Interviewer: An aspartate on one helix of the target, a DNA-binding XRE family transcriptional regulator from Bradyrhizobium, lies against a tyrosine of our nanobody.

The target is: MAEILTPTLIRAVRALLHMDQAGLAESSGISRKTISLIEANENPPEDPRRIKVLNDLQLHLEQEWGVEFTFGTKRVGEGVRLKRPYEPKQSKPKPES

The starting nanobody is: EVQLVESGGGLVQPGGSLRLSCAASGYTISGGYWSWVRQAPGKGLEWVADISGPLGSTYYVDSVKGRFTISRDNAKKSLYLQMNSLRAEDTAVYYCARTTVDDTGGREIAHRGQGTLVTVSS

This is the structural model for those sequences.
């Protein structure tokens, strides 16, 4: 079975990307409420719809943000890293609004 | 702030084709969940087609499968709906939308345009 994002991995990646939950929601298109609920629930998901949302989030972070995940095993801890240095310019709205 | 502008609607005979376009402007909106949603006269909103995520996974309502194709061009910040083999029941106002999804299968429109009217009539 494919590995799935944990609350800890999501919080870690948000820290690396300098995002709060609202920023992650806006970037990914997943509701802020859903992001908050996912991060608060330590139990592995069983609902296929929640699993799909987590898979979408993982793919978004990997492809749009250059994130690489390591999922934990009996012998290896979980982790997350950036493939390229963080670029903060893209997070700020244009001033003409 | 995201602005969405639809175009490409019009009057077409049954069996005809139209290509709808949606230009997105404003803040960066690459990735995420994009939809064409339609509203037939006197009816509610119907999600017609979705394109989502970095892989561009697609969904179509059964009534348009095989006839409609959703696509996007992230560099041009544009969303498209190719509509072939049009039928009278496809008559509606079509909206380009960025949607927000939740983990219960619910979808909400986060941003949408003014809509473009498609009329299929002989």
């Amino acid at each position: 079975m494919a590995e799935i994002l944990t609350p800890t991995l999501i919080r870690a990646v948000r820290a690396l990307l300098h995002m709060d939950q609202a920023g992650l929601a806006e970037s990914s298109g997943i509701s802020r409420k859903t992001i908050s609920l996912i991060e608060a629930n330590e139990n592995p998901p069983e609902d296929p719809r929640r699993i799909k949302v987590l898979n979408d989030l993982q793919l978004h972070l990997e492809q749009e943000w250059g994130v690489e995940f390591t999922f934990g095993t009996k012998r290896v801890g979980e982790g997350v890293r950036l493939k390229r240095p963080y670029e903060p310019k893209q997070s700020k709205p244009k001033p003409e609004s | 702030e995201v602005q969405l502008v639809e175009s490409g609607g019009g009057l077409v005979q049954p069996g005809g084709s139209l290509r709808l376009s949606c230009a997105a402007s404003g803040y960066t909106i690459s990735g995420g969940y994009w939809s064409w949603v339609r509203q037939a006269p006197g009816k509610g909103l119907e999600w017609v087609a979705d394109i989502s995520g970095p892989l561009g996974s697609t969904y179509y309502v059964d009534s348009v499968k095989g006839r409609f194709t959703i696509s996007r061009d992230n560099a041009k910040k544009s969303l498209y709906l190719q509509m072939n083999s049009l039928r009278a029941e496809d008559t509606a106002v079509y909206y380009c939308a960025r949607t927000t999804v939740d983990d219960t299968g619910g979808r909400e429109i986060a941003h949408r345009g003014q809509g473009t009217l498609v009329t299929v009539s002989s």

How do they meet?

Designer: Every structure and outcome here comes from computation, not measurement. Numbering runs sequentially along each chain, without an antibody scheme. That aspartate, D56, hydrogen-bonds to binder Y33 in CDR1. CDR2 rests on target L59, while CDR3 follows the target's G29 to S31 loop and reaches R49 and R50.

Interviewer: The first trial combines G31→P, T99→V and T100→R. Binder G31 and T99 graze target E64 and G29 respectively, and T100 rests on target S31. Should I prioritize it?

Designer: Yes, predicted binding rises, making this the running best. Binder P31 and S30 settle against target E64, and S30 bonds to target S27's backbone. V99 and R100 keep the old contacts, so CDR1 may explain the gain, though no substitution is isolated.

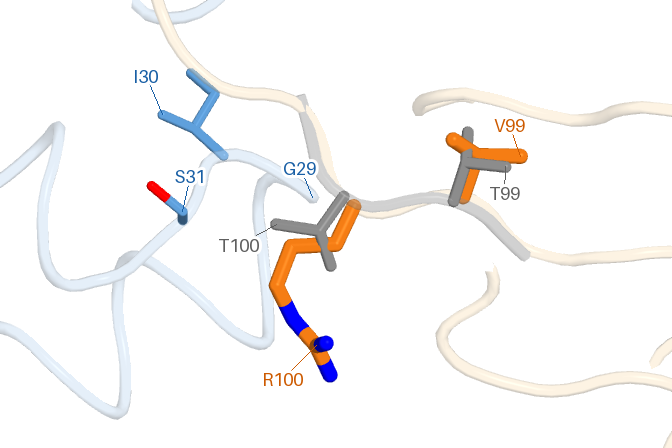
T100→R and T99→V, old side chains gray and new ones orange, with target G29, I30 and S31 in blue. Each close-up shows one of several predicted models, with close polar atoms joined by dashes; the discussion ignores those that don't recur across predictions.

Interviewer: Binder Y27 lies along target Q90 to K92, and V99 brushes target G29. Do Y27→F and V99→A make a better binder?

Designer: No, a far poorer one is predicted. It has no reliable pose, so contacts can't tell us which substitution is responsible.

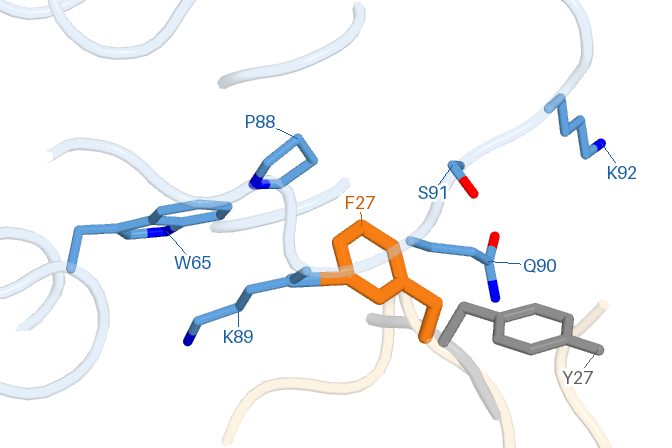
Y27→F near target Q90, S91 and K92.

Interviewer: Binder R100 sits against target S31. Does R100→T hurt?

Designer: No, it is predicted to help, and we carry it forward. Threonine also meets S31, so contacts don't explain the gain. Perhaps its short, branched side chain suits the local backbone better.

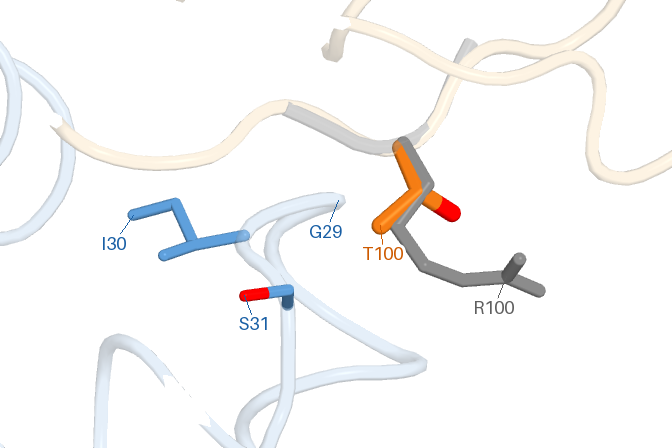
R100→T beside target G29, I30 and S31.

Interviewer: What's the verdict on Y27→F, P31→G and V99→A? The old residues touch target Q90, E64 and, faintly, G29.

Designer: Unfavourable, with much weaker predicted binding and no dependable pose. The recurring pair of Y27→F and V99→A may be enough to cause that.

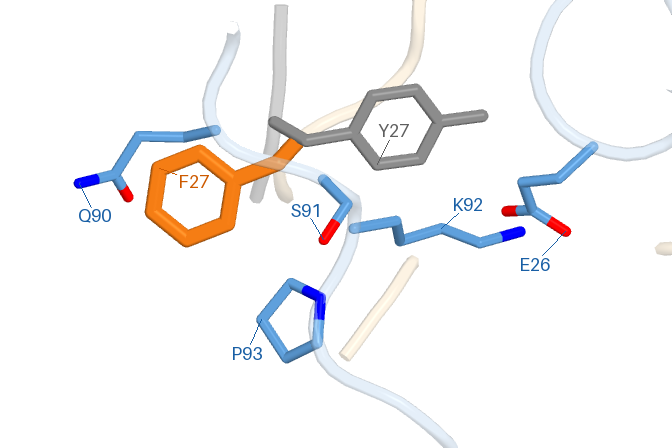
Y27→F near target E26 and Q90 to P93.

Interviewer: Next come Y27→F, D103→H and G105→P. Binder Y27 touches target Q90, and G105 grazes target R49. Binder D103 contacts target T34 and V53 and forms a salt bridge with R50. Enhancing or reducing?

Designer: Expected to reduce affinity sharply, with no trustworthy pose. Losing the negative charge and stiffening CDR3 with proline could both contribute.

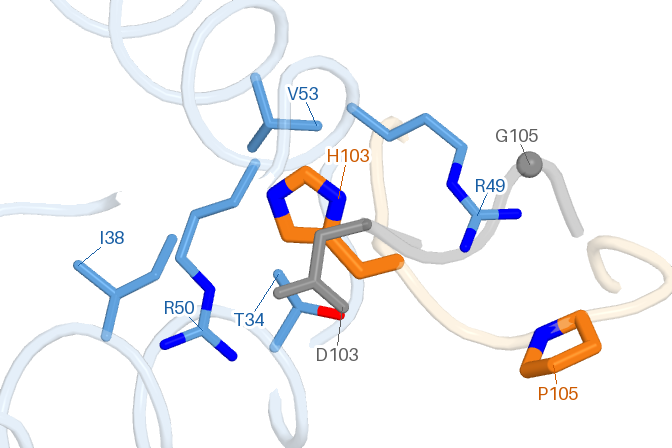
D103→H and G105→P laid onto the earlier design's pose, near target T34, R49, R50 and V53.

Interviewer: Binder P31 leans on target E64, and L55 on target L59. Where does P31→G with L55→S stand?

Designer: Ahead in predicted binding, so it becomes the running best. G31 makes only light contacts, while binder S55 and S52 both hydrogen-bond to target D56. Binder T28 gains a bond to target E64, and P54's backbone one to target Q63. A small hydroxyl probably suits this acidic patch, though glycine may also help the loops settle.

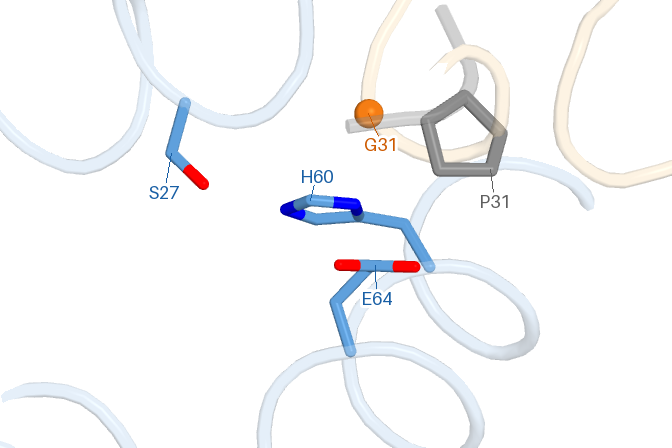
P31→G beside target S27, H60 and E64.

Interviewer: Binder R98 hydrogen-bonds to the backbone of target E26 and S27. Does R98→D deserve priority?

Designer: No, predicted binding falls steeply. Aspartate holds no steady contact, although binder D103's backbone gains a bond to target T34. Arginine probably satisfies carbonyl oxygens at the end of the target helix, where a carboxylate would be repelled.

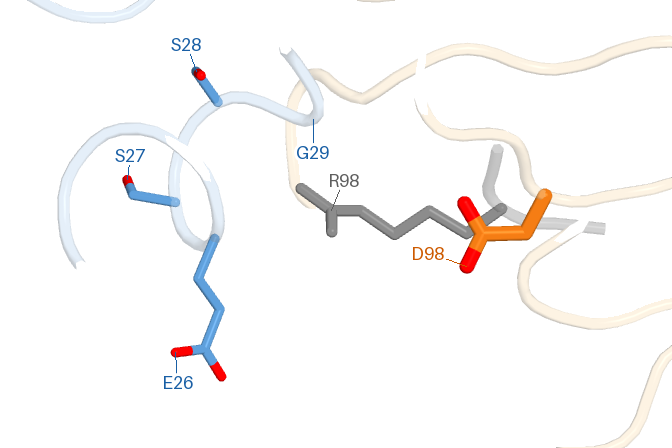
R98→D beside target E26 to G29.

Interviewer: Besides bonding to target D56, binder Y33 covers target G29 and I30. Binder T104's backbone bonds to target R49. Is the version with Y33→L and T104→H better?

Designer: No, it is modelled as a much poorer binder. H104 keeps the backbone bond, but L33 has no lasting contact. That suggests the missing tyrosine is the main cost, without proving it.

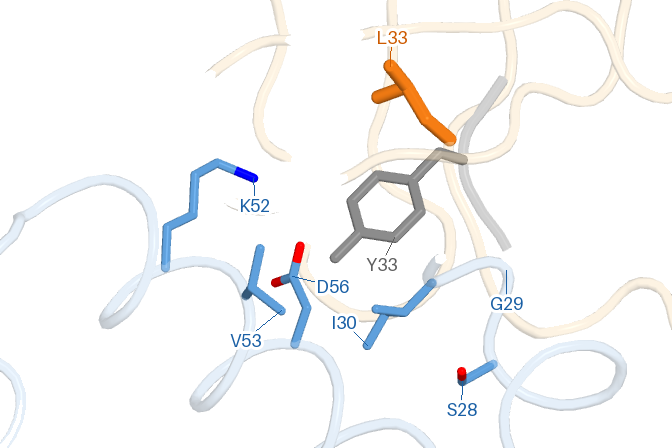
Y33→L near target G29, I30 and D56.

Interviewer: Binder S52 hydrogen-bonds to target D56. Before I order S52→N, does it hurt?

Designer: Yes, predicted binding suffers. Asparagine touches D56 without the bond, binder P54 leaves D56, and T28 loses its bond to target E64. The larger side chain may crowd the site.

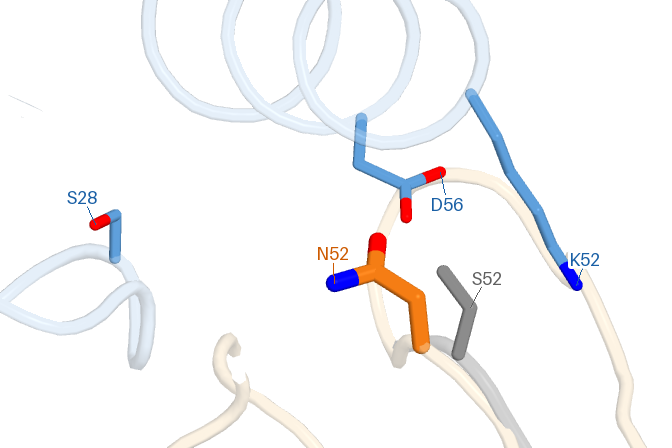
S52→N near target S28, K52 and D56.

Interviewer: Your verdict on Y33→V, D102→Y and G105→K? Binder Y33 spans target G29, I30 and D56, D102 skims target S31, T34 and V53, and G105 skims target R49.

Designer: Strongly unfavourable for predicted binding, and the pose is uncertain. Valine lacks tyrosine's reach and hydroxyl, and a more positive CDR3 may be unwelcome near the target's arginines, but those effects can't be separated.

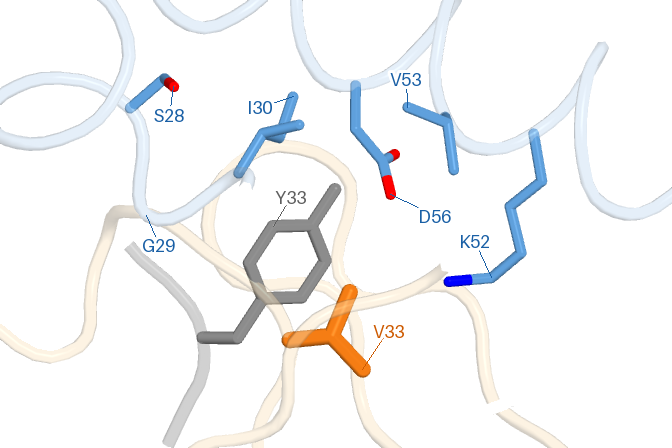
Y33→V near target G29, I30 and D56.

Interviewer: Back to binder S52 and its bond with target D56. Should S52→G enhance or reduce affinity?

Designer: It is expected to reduce it. Glycine makes no stable contact, and binder T28, P54 and S55 lose their hydrogen bonds too. Since asparagine also falls short, serine seems to offer a donor of just the size that fits.

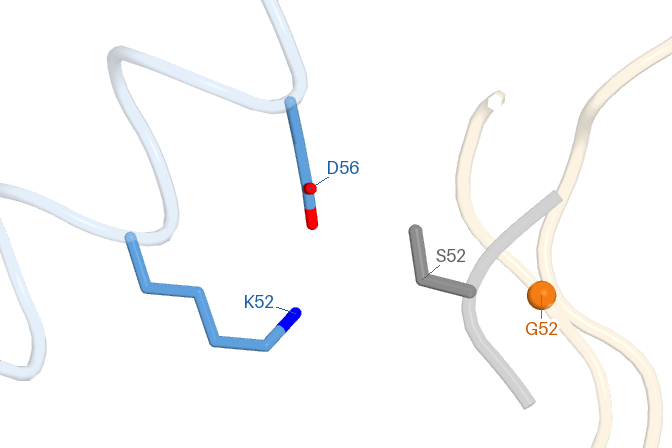
S52→G near target K52 and D56.

Interviewer: Where do Y27→F, T28→S and S55→G leave us? Binder Y27 now just brushes target E26, while T28 and S55 bond to target E64 and D56 respectively.

Designer: Behind the running best, by prediction. None of the new residues holds a contact, and binder S52 and P54 lose their bonds. These polar contacts may support one another.

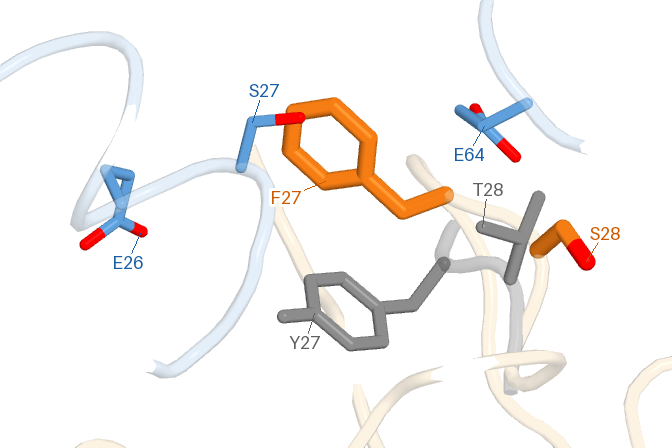
Y27→F and T28→S near target E26, S27 and E64.

Interviewer: Consider G31→T, P54→L and R98→T. Binder G31 lightly touches the target around S27 and H60. Binder P54 nestles against target D56, L59 and H60 and bonds to Q63, while R98 holds the backbone of target E26 and S27. Worth prioritizing?

Designer: No, computed binding drops a long way, with no convincing pose. Losing arginine is a plausible cause, given R98→D, but added bulk at the other positions could matter too.

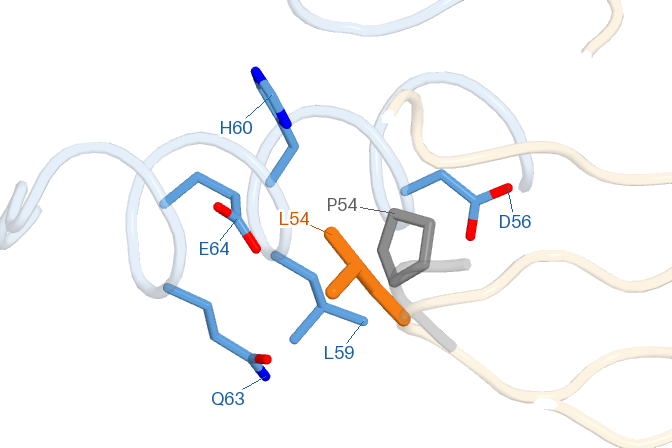
P54→L beside target D56, L59, H60 and Q63.

Interviewer: Do Y27→F, T28→S and G106→D give a better binder? Binder Y27 grazes target E26, T28 lies against target E64 and bonds to it, and G106 has no regular partner.

Designer: No, a poorer one is predicted. F27 still grazes E26, and D106 finds no partner. Binder S28 keeps the bond but loses the packing, so threonine's methyl may matter, though the other substitutions could share the blame.

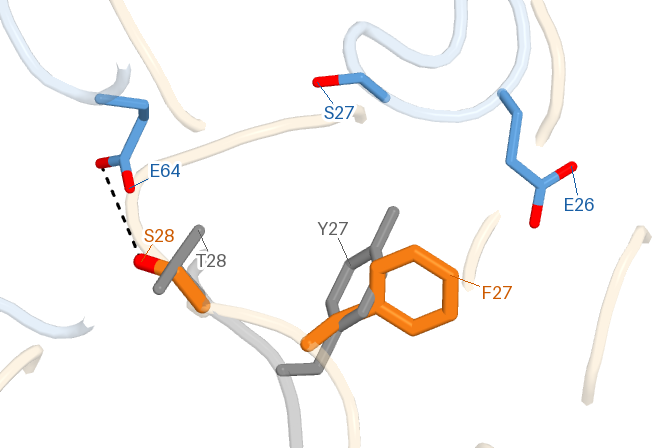
T28→S and Y27→F beside target E26, S27 and E64.

Interviewer: Is there harm in Y33→N with T100→Q? Binder Y33 links target G29 and I30 with D56, and T100 meets target S31.

Designer: Yes, predicted binding suffers badly. N33 bonds to target G29's backbone, and Q100 spreads over target A25, G29 and S31, but binder T28, S52 and P54 lose their bonds. Asparagine is probably too short to bridge loop and helix.

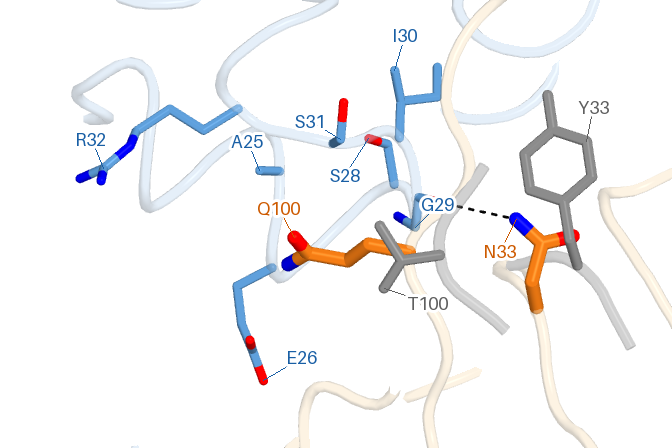
Y33→N and T100→Q near target A25, G29, I30 and S31.

Interviewer: And the verdict on T28→R, Y33→H and S52→H? Binder T28 bonds to target E64, and the other two to target D56.

Designer: Unfavourable, with far weaker modelled binding. R28 forms salt bridges with target E64 and E96, but H33 only rests on target G29, and H52 on D56. Binder S55 loses its bond as well. The new salt bridges apparently can't offset the hydrogen bonds lost around D56.

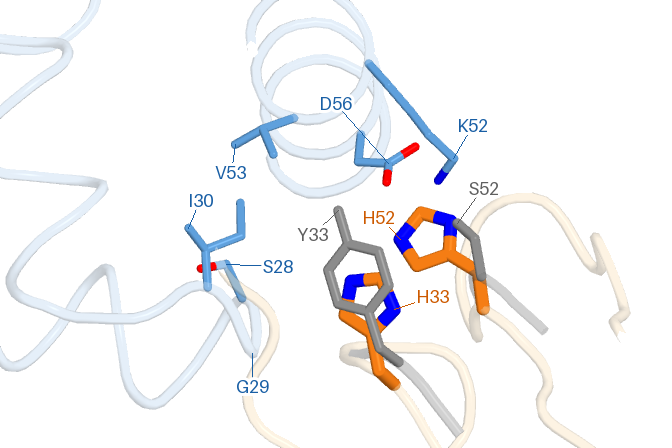
Y33→H and S52→H near target G29, I30 and D56.

Interviewer: Take Y27→F, T100→I and D103→S. Binder Y27 skims target E26, T100 touches target S31, and D103 lies against target T34 and V53 while pairing with R50. Enhancing or reducing?

Designer: Expected to be reducing. F27 loses contact, while I100 meets target G29 and S31. S103 bonds through its backbone to target T34 and still touches R50, but without the salt bridge, which plausibly contributes to the decline.

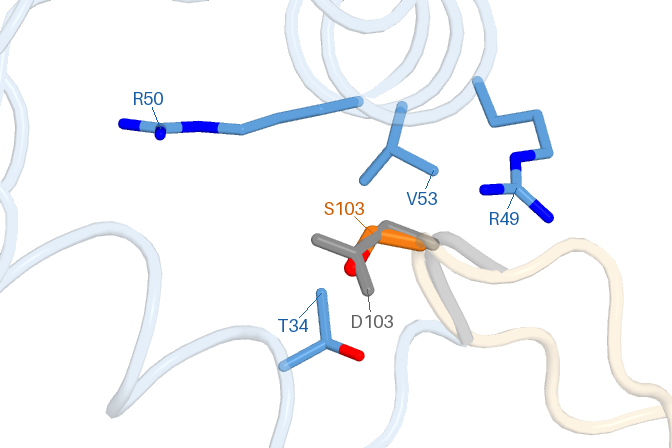
D103→S beside target T34, R49, R50 and V53.

Interviewer: Which design is best overall?

Designer: The one from the sixth trial, which differs from the start only by T99→V and L55→S. It is predicted to bind far better than the start, with moderate confidence in its interface.

Its sequence is: EVQLVESGGGLVQPGGSLRLSCAASGYTISGGYWSWVRQAPGKGLEWVADISGPSGSTYYVDSVKGRFTISRDNAKKSLYLQMNSLRAEDTAVYYCARVTVDDTGGREIAHRGQGTLVTVSS

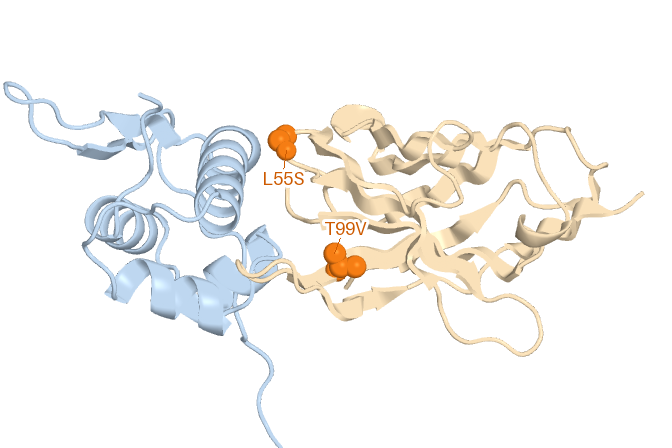
The final complex, target pale blue and binder pale orange, with the side chains from T99→V and L55→S as orange spheres.

Interviewer: So what does this target want from a binder?

Designer: The predictions favor hydroxyls around target D56: serines at binder positions 52 and 55, and a tyrosine at 33 whose ring also covers the target loop. Alongside them, binder P54 fits against the helix and T28 meets target E64.

In CDR3, they favor arginine at 98 for the backbone of target E26 and S27, threonine over arginine at 100, and probably valine at 99 and aspartate at 103, the latter facing target R50. Binder V101 and T104 add backbone hydrogen bonds.

They argue against an acid at 98, enlarging or removing the side chain at 52, and replacing Y33, although that tyrosine only ever changes alongside other residues.